# Side-chain changes in an antibody Fv against a bacterial GIY-YIG domain-containing protein

Target, a bacterial GIY-YIG domain-containing protein: MVRQRSWSVYLVRCGDGALYTGITTDVSRRFAQHQQNGGKGAKYLRGKGPLQIVFKKEIGRRGLALRIERKIKRLSKGRKEELIEQDDMIKHMVTQAKEEPGSLACRA

Starting Fv, numbered sequentially along each chain: VH: QITLKESGPTLVKPTQTLTLTCTVSGFSLDSSNVDWIRQPPGKALEWLGVIHLAGKTYYNAAFMSRLTITKDNSKNQVVLTMNNMDPVDTATYYCAREDEVQWPLDYWGQGTLVTVSS VL: DIQMTQSPSSLSASVGDRVTITCKASQDIMSLLAWYQQKPGKAPKLLIYDASSRYTGVPDRFSGSGYGTDFTFTISSLQPEDIATYFCQQDDDVPQTFGQGTKLEIK

A model of the two together, with the target as the first chain:
């Protein structure tokens, strides 16, 4: 019997149209934190309202979610917009992240 | 000042149920997760489970059948219940704060030794 | 479950020595590793998180490095108060798992 604590990746649209990428175990709760001034929300999002969740996907273990977050952050805004609209894109990214060798940090 | 303190019986007989209470101060159970971890004498720490700030629980599969974690946010209390205790469950039991945004297990209680014997 | 294998199991060193402890994960955990100090009869204290970040108030002599499966904890100049057991913990997946510890003694 396997426990089911799982990390999700999500995107927040800011009032100016910019996109913020994050990971969390509870998207709704993390988003509420981002909407509160002076709280635990990301500093980047302060004053950037109105905020809207425009994408979320349950991923799994924390390390896998972090890899996917990094991949998404490297995308152009146009490619992030495609990610929001196209279910196959995130599935492909998840498959690629699972196949990456564990030695990536050795290059740093 | 952030503190956690475990309280409960220090001696339990085999087959009995252990109930431990973790009382927290200096932070809200609405804002952090609380983990239970134990350390058998001379052995590695074992993670038992966690209760998240929103109330969801996750358990180590090895203990899942006899383990329950609950909390009362207004009382600043997290409660561990472990059924059918056995001498191998003799350990020091800790509660610890976990915050998925800040740090893994940044504040621990002092621990309480629970001995399981006839 | 992710297994954490720590070495050495015990270590004796002199004040001022550089001390190195290693931890290996059974699978890639990226940088999701913490190091704790546990003095006899006391609760663990967090020293290092995310493999290399020092927790608030931790002296500069404590450092960590590594990524993936292989991690190193270093005390650059051992002090008398550093007598303790040190252990690693992965924070990638539940159940969270710990190394068996390295008991550090002063010669």
């Amino acid at each position: 019997m396997v426990r089911q604590r799982s990390w999700s990746v999500y995107l927040v649209r800011c009032g100016d149209g910019a996109l913020y990428t994050g990971i969390t175990t509870d998207v709704s709760r993390r988003f509420a934190q981002h909407q509160q001034n002076g709280g635990k929300g990301a500093k980047y999002l302060r004053g950037k309202g109105p905020l809207q969740i425009v994408f979320k996907k349950e991923i799994g273990r924390r390390g896998l979610a972090l890899r996917i977050e990094r991949k998404i952050k490297r995308l152009s805004k146009g490619r992030k917009e495609e990610l929001i609209e196209q279910d196959d894109m995130i599935k492909h990214m998840v498959t690629q992240a699972k196949e990456e060798p564990g030695s990536l940090a050795c290059r740093a | 000042q952030i503190t956690l303190k475990e309280s409960g019986p220090t001696l339990v007989k085999p087959t009995q149920t252990l109930t431990l209470t973790c009382t927290v101060s200096g932070f809200s159970l609405d804002s952090s997760n609380v983990d239970w971890i134990r350390q058998p004498p001379g052995k590695a720490l074992e993670w038992l489970g966690v209760i998240h700030l929103a109330g969801k629980t996750y358990y180590n599969a090895a203990f899942m059948s006899r383990l329950t974690i609950t909390k009362d946010n207004s009382k600043n209390q997290v409660v561990l219940t472990m059924n059918n205790m056995d001498p191998v469950d003799t350990a020091t039991y800790y509660c610890a704060r976990e915050d998925e945004v800040q740090w893994p297990l940044d504040y621990w209680g002092q621990g309480t030794l629970v001995t399981v014997s006839s | 479950d992710i297994q954490m294998t720590q070495s050495p199991s015990s270590l004796s060193a002199s004040v001022g020595d550089r001390v190195t402890i290693t931890c290996k994960a059974s699978q890639d955990i990226m940088s999701l590793l913490a190091w704790y100090q546990q003095k006899p009869g006391k609760a663990p204290k967090l020293l290092i998180y995310d493999a290399s970040s020092r927790y608030t108030g931790v002296p500069d002599r404590f450092s960590g490095s590594g990524y993936g499966t292989d991690f190193t904890f270093t005390i650059s100049s051992l002090q008398p108060e550093d007598i303790a057991t040190y252990f690693c913990q992965q924070d990638d997946d539940v159940p969270q798992t710990f190394g068996q510890g390295t008991k550090l003694e002063i010669k």

All structures described here, and all gains, losses and ties in binding, are computed rather than measured.

## CDR-L1 and CDR-H3

With aspartate in place of L:Met30, binding is predicted to improve over the start (H: and L: mark the antibody's heavy and light chains, and target residues have no prefix). The methionine lies against Gly63, Leu66 and Arg67 on a target helix, whereas the aspartate forms salt bridges with Arg67 and Arg70. A carboxylate appears to suit this basic surface better than a neutral, hydrophobic side chain. This design becomes the reference, the best so far, on which further changes are made and judged.

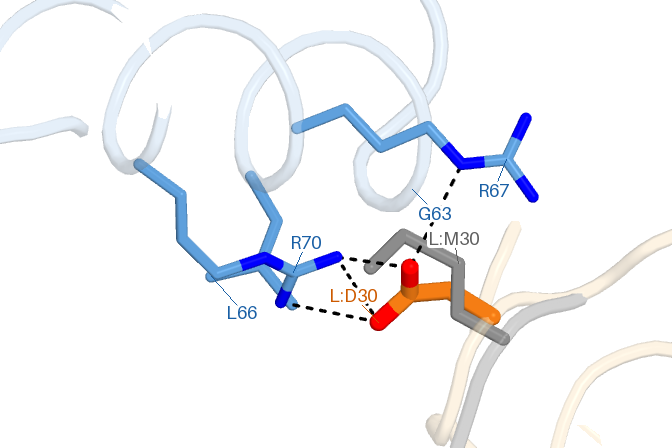
Aspartate (orange) in place of L:Met30 (gray), with target residues Gly63, Leu66, Arg67 and Arg70 in blue. Dashes in these pictures mark polar contacts in a single prediction; the description keeps to bonds found in a majority of the models.

For serine in place of H:Glu100, the prediction is much weaker binding than the reference. The glutamate rests against Trp7, hydrogen bonds to Thr24 and Thr25, and pairs with Arg29. The serine design cannot be placed reliably on the target, plausibly because a short, neutral side chain cannot sustain this polar network.

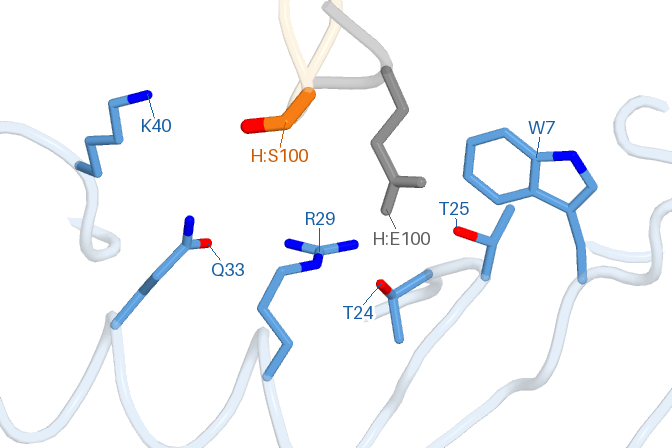
Serine in place of H:Glu100, overlaid on the reference pose, with target residues Trp7, Thr24, Thr25 and Arg29.

## CDR-H2 and CDR-L3

Predicted affinity with asparagine in place of H:Tyr58 and phenylalanine in place of L:Asp91 is greatly reduced. In the reference, the tyrosine lies along Gln4 and Arg5, and the aspartate forms a salt bridge with Arg62. The new design has no dependable binding geometry. Losing either the ring or the charge could be responsible, and the paired changes do not separate these effects.

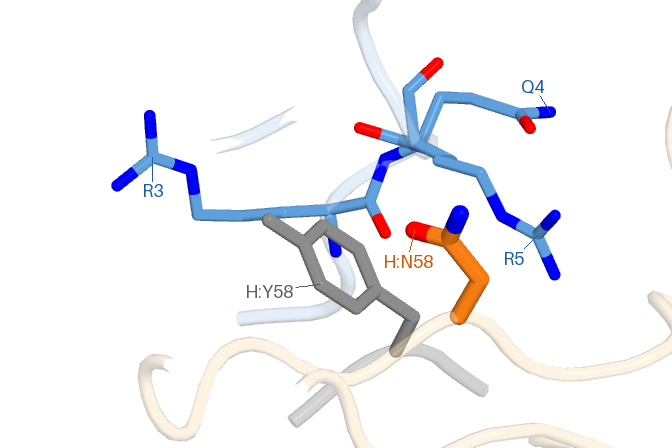
Asparagine in place of H:Tyr58, with target residues Arg3, Gln4 and Arg5.

Binding with glutamate in place of H:Val50 and tyrosine in place of L:Asp92 is predicted to be severely impaired. The valine only grazes Arg5, but the aspartate packs and pairs with Arg61, shares a backbone hydrogen bond with Arg62, and hydrogen bonds to the backbone of Gly63. The modelled complex is too uncertain to show new contacts. Disruption around L:Asp92 is a likely cause, although the glutamate may also contribute.

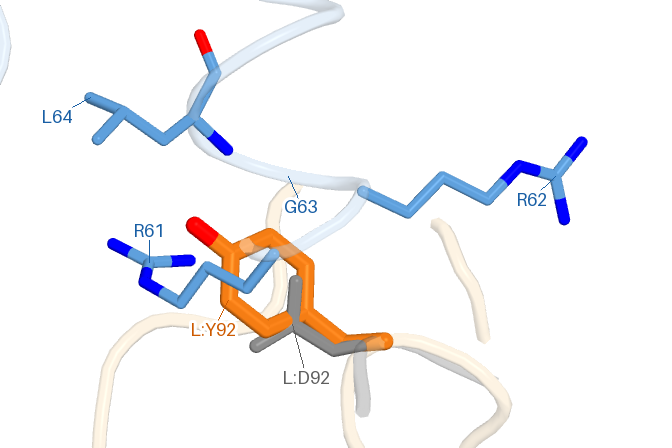
Tyrosine in place of L:Asp92, overlaid on the reference pose, with target residues Arg61 to Leu64.

For isoleucine in place of H:Val50 and valine in place of H:Leu53, the prediction is stronger binding than the reference. The local contacts do not explain this, since H:Ile50 remains at the fringe of Arg5 and H:Val53 still meets Arg29. Elsewhere, H:Asp99 gains a salt bridge with Lys40, H:Val101 contacts Arg30, and the backbone of L:Asp28 hydrogen bonds to Arg61. The pair may let the antibody settle a little differently, though neither change can be credited alone. Both enter the reference.

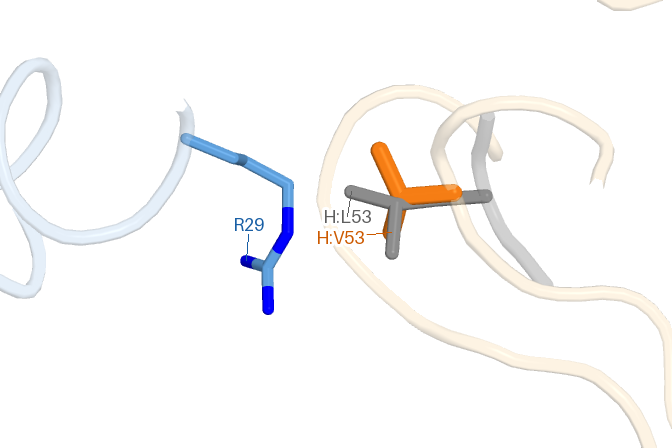
Valine in place of H:Leu53, with target residue Arg29.

Computed affinity with isoleucine in place of L:Asp91 and leucine in place of L:Asp92 falls sharply. These aspartates pair with Arg62 and Arg61, respectively, and without them no well-defined complex emerges. Hydrophobic replacements probably leave the adjacent arginines short of charge partners, but the share of each change is unknown.

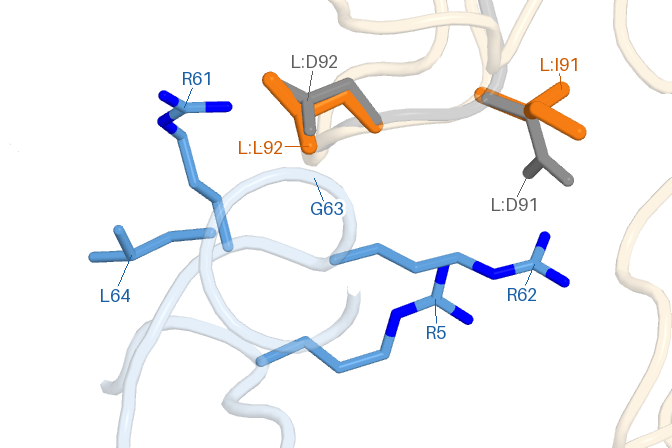
Isoleucine and leucine in place of L:Asp91 and L:Asp92, overlaid on the reference pose, with target residues Arg5, Arg61, Arg62 and Gly63.

## The heavy-chain loops

Binding with tryptophan in place of H:Ala54 is predicted to be strongly impaired. The alanine makes only marginal contact with Asp26, and the tryptophan design has no reliable placement. The large, rigid indole may not fit here, so a lightly engaged position does not necessarily offer room for any side chain.

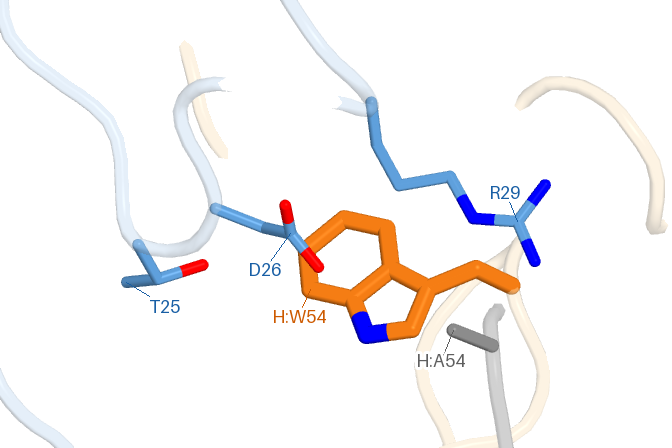
Tryptophan in place of H:Ala54, with target residues Thr25, Asp26 and Arg29.

For tryptophan in place of H:Ser31, modelled binding is weaker than the reference. A hydrogen bond from the serine backbone to Lys40 gives way to packing against that lysine, while L:Asp28 picks up a contact with Gly102. The bulky ring may shift the loop enough to break the bond, a loss the added packing apparently does not repay.

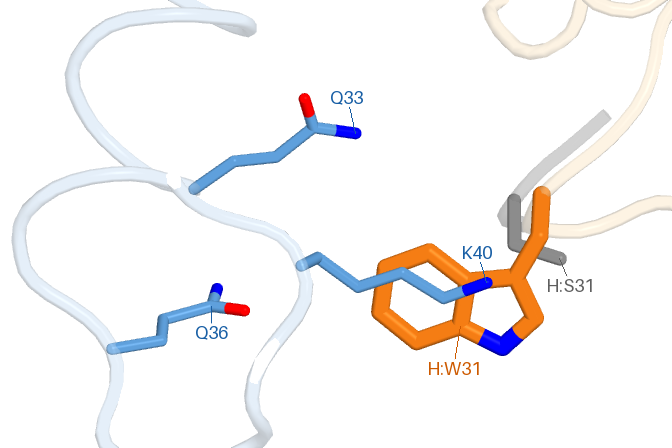
Tryptophan in place of H:Ser31, with target residues Gln33, Gln36 and Lys40.

Predicted affinity with phenylalanine in place of H:Tyr58 is reduced. The ring still lies against Gln4 and Arg5 and now also touches Arg3, so the contacts do not account for the decline. The tyrosine hydroxyl may simply suit these polar surroundings.

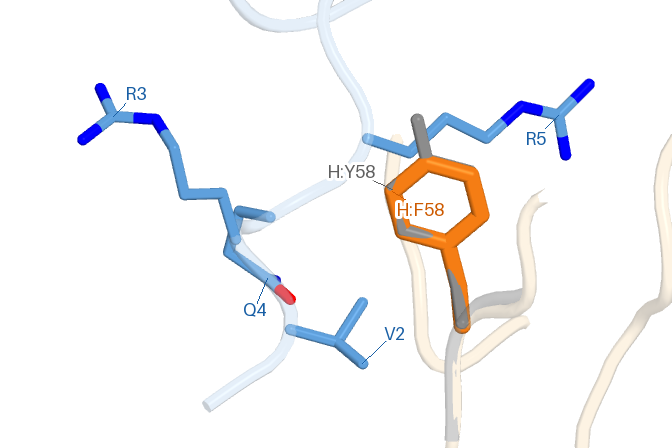
Phenylalanine in place of H:Tyr58, with target residues Val2 to Arg5.

Binding with phenylalanine in place of H:His52 is expected to be severely impaired. The histidine hydrogen bonds to Arg5 and sits against both Arg5 and Thr25, while the position of the new design on the target is uncertain. Phenylalanine is somewhat larger and lacks ring nitrogens, which suggests that this site needs a compact hydrogen-bonding group.

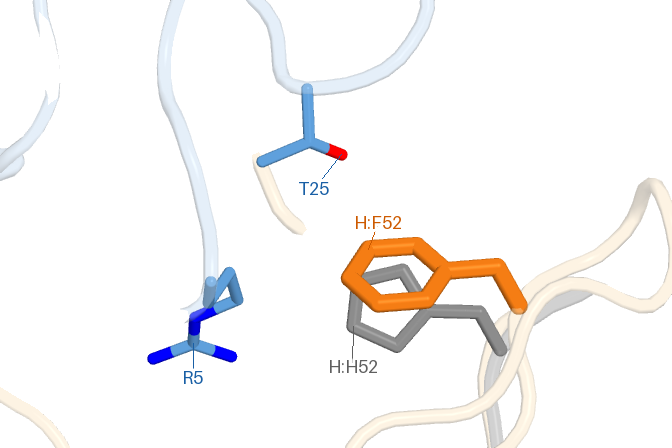
Phenylalanine in place of H:His52, with target residues Arg5 and Thr25.

For lysine in place of H:Tyr58, the prediction is far weaker binding than the reference. The ring that supports Gln4 and Arg5 is gone, and no trustworthy complex is obtained. A positive charge near Arg3 and Arg5 probably adds repulsion. The milder loss with phenylalanine is consistent with the ring supplying part of what tyrosine offers.

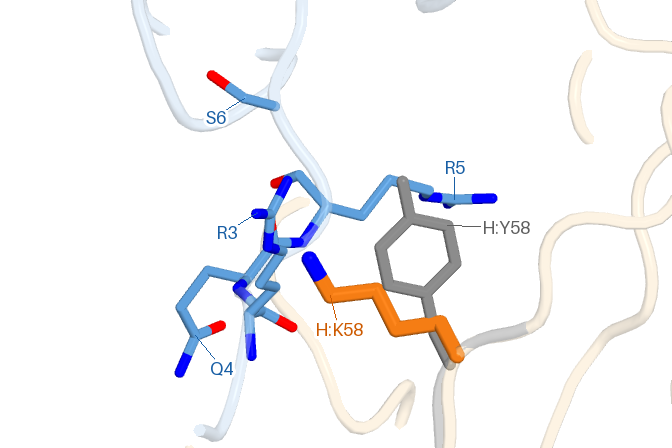
Lysine in place of H:Tyr58, overlaid on the reference pose, with target residues Arg3 to Ser6.

Computed affinity with glutamate in place of H:Asp99 is essentially unchanged. Either acid forms a salt bridge with Lys40, whose flexible side chain can presumably accommodate the extra methylene group. The reference keeps the aspartate.

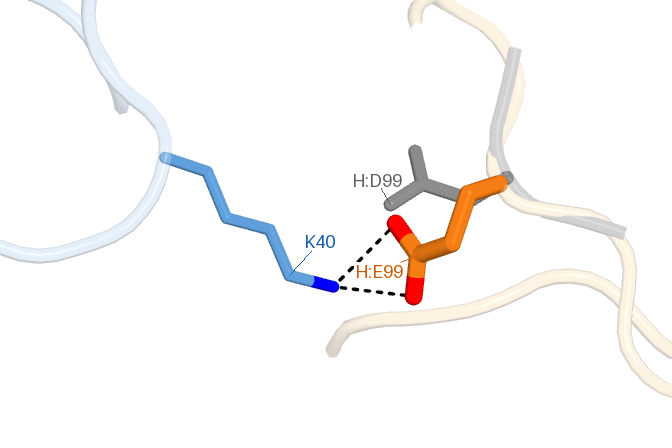
Glutamate in place of H:Asp99, with target residue Lys40.

Binding with glutamate in place of H:Ala54 is predicted to improve. Where alanine scarcely reaches Asp26, glutamate lies against Asp26 and Arg29 and forms a salt bridge with the arginine. In addition, H:Ser31 packs against Lys40, L:Asp30 meets Gly63, and L:Tyr67 hydrogen bonds to Arg67. These gains appear to outweigh the nearby negative charge of Asp26, and a slender, flexible side chain may fit where tryptophan does not. This design becomes the reference.

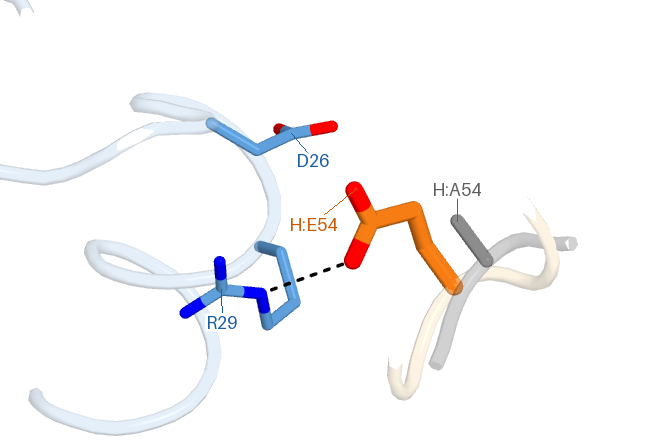
Glutamate in place of H:Ala54, with target residues Asp26 and Arg29.

## Light- and heavy-chain loops across the interface

For tyrosine in place of H:Ser32 and aspartate in place of L:Leu32, modelled binding is much weaker than the reference. The serine just brushes Lys40, whereas the leucine rests on Arg62 and Leu66. The design yields no convincing bound arrangement. Lost hydrophobic packing, crowding by the tyrosine, or both could explain the result, despite the extra acid facing a basic surface.

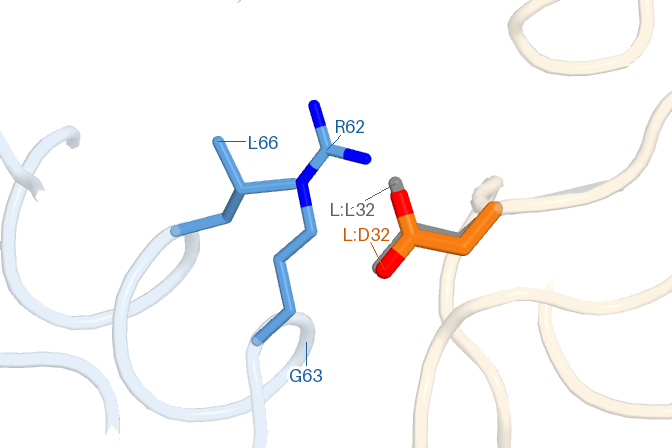
Aspartate in place of L:Leu32, overlaid on the reference pose, with target residues Arg62, Gly63 and Leu66.

Predicted affinity with tyrosine in place of L:Gln27 is about the same. The glutamine hardly engages Arg61, and the tyrosine lies against it. Because L:Asp28, L:Asp92 and L:Asp93 already contact this arginine, further packing may add little. The change is not carried forward.

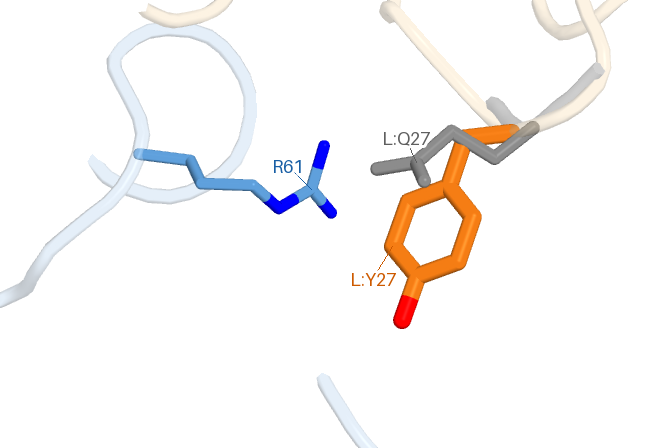
Tyrosine in place of L:Gln27, with target residue Arg61.

Binding with aspartate in place of H:Glu100 and leucine in place of L:Asp93 is predicted to be preserved. The shorter acid gives up contacts with Trp7, Thr24, Thr25 and Arg62, but keeps the Arg29 salt bridge, pairs with Lys40 and hydrogen bonds to Gln33. The leucine maintains packing with Arg61 and adds Gln4.

Elsewhere, hydrogen bonds form from the H:Asp30 backbone to Arg29 and from L:Gln27 to Arg61, and H:Val101 replaces H:Ser31 against Lys40. H:His52 loses its packing with Thr25, as does H:Glu54 with Asp26. Gains and losses seem to balance, possibly across the two changes, and the reference stays as it is.

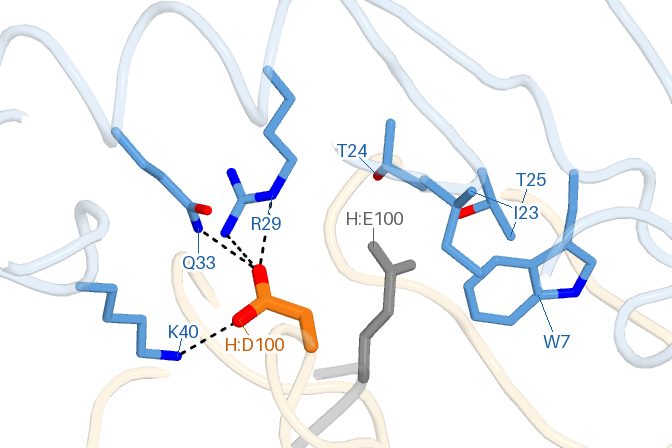
Aspartate in place of H:Glu100, with target residues Trp7, Thr24, Thr25, Arg29, Gln33 and Lys40.

For glutamine in place of both H:Val53 and L:Asp92, the prediction is far weaker binding than the reference. H:Gln53 stays against Arg29 and adds a hydrogen bond to Gln33. L:Gln92 still touches Arg61 and bonds to the Gly63 backbone, but loses the Arg61 salt bridge and the backbone bond with Arg62.

The L:Asp30 salt bridge with Arg70, the L:Tyr67 bond to Arg67 and the packing of H:Glu54 against Asp26 also disappear. In exchange, L:Asp91 pairs with Arg5, L:Asp93 meets Gln4, and H:Met64 meets Met1. Removal of the L:Asp92 charge is a plausible cause, in line with the other designs that replace it, although none changes it alone.

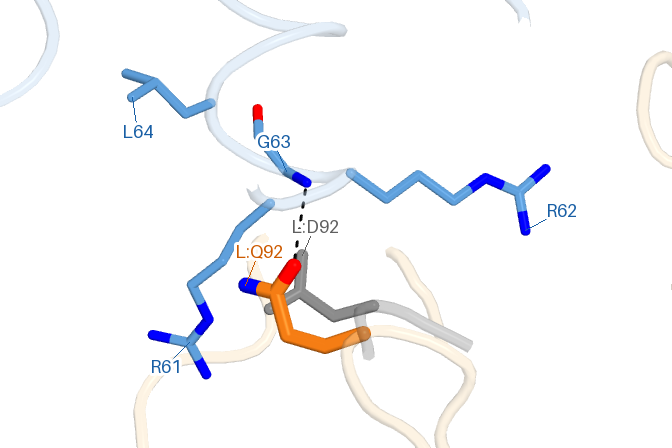
Glutamine in place of L:Asp92, with target residues Arg61 to Leu64.

## The whole interface

The best design overall carries aspartate in place of L:Met30, isoleucine in place of H:Val50, valine in place of H:Leu53 and glutamate in place of H:Ala54. It is predicted to bind far better than the start, and its interface is modelled with confidence.

Its sequence: VH: QITLKESGPTLVKPTQTLTLTCTVSGFSLDSSNVDWIRQPPGKALEWLGIIHVEGKTYYNAAFMSRLTITKDNSKNQVVLTMNNMDPVDTATYYCAREDEVQWPLDYWGQGTLVTVSS VL: DIQMTQSPSSLSASVGDRVTITCKASQDIDSLLAWYQQKPGKAPKLLIYDASSRYTGVPDRFSGSGYGTDFTFTISSLQPEDIATYFCQQDDDVPQTFGQGTKLEIK

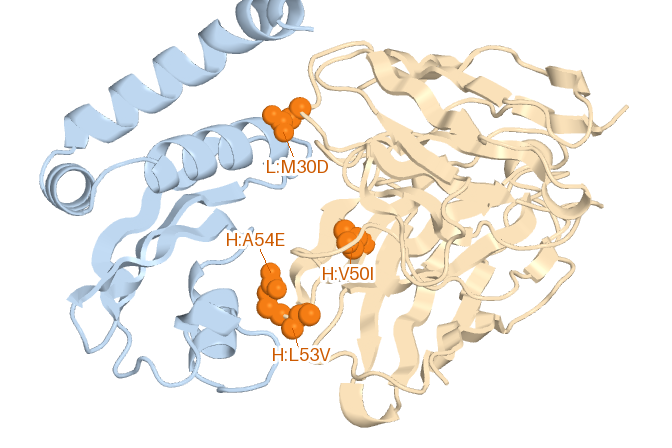
The final complex, with the target pale blue, the antibody pale orange, and side chains that differ from the start as orange spheres.

The predictions favor acidic side chains positioned to meet the target's arginines and lysine. On the light chain, L:Asp28 pairs with Arg67, L:Asp30 with Arg67 and Arg70, L:Asp91 with Arg62, and L:Asp92 with Arg61. On the heavy chain, H:Glu54 and H:Glu100 share Arg29, H:Glu98 meets Arg5, and H:Asp99 meets Lys40. Either acid serves at H:99, and aspartate is tolerated at H:100, at least alongside leucine at L:93. The case for L:Asp91 and L:Asp92 rests on paired changes, and that for L:Asp28 and H:Glu98 on contacts alone.

Among these charges, the predictions favor a hydrogen-bonding histidine at H:52 and a tyrosine at H:58 against the target's N-terminal loop, isoleucine at H:50 together with valine at H:53, and probably a hydrophobic residue at L:32 against Leu66. They disfavor tryptophan at H:31 or H:54, lysine at H:58, and neutral replacements for the salt-bridging acids tested in CDR-H3 and CDR-L3. Extra aromatic packing brings no predicted gain in these designs, whereas a well-placed carboxylate does at both L:30 and H:54.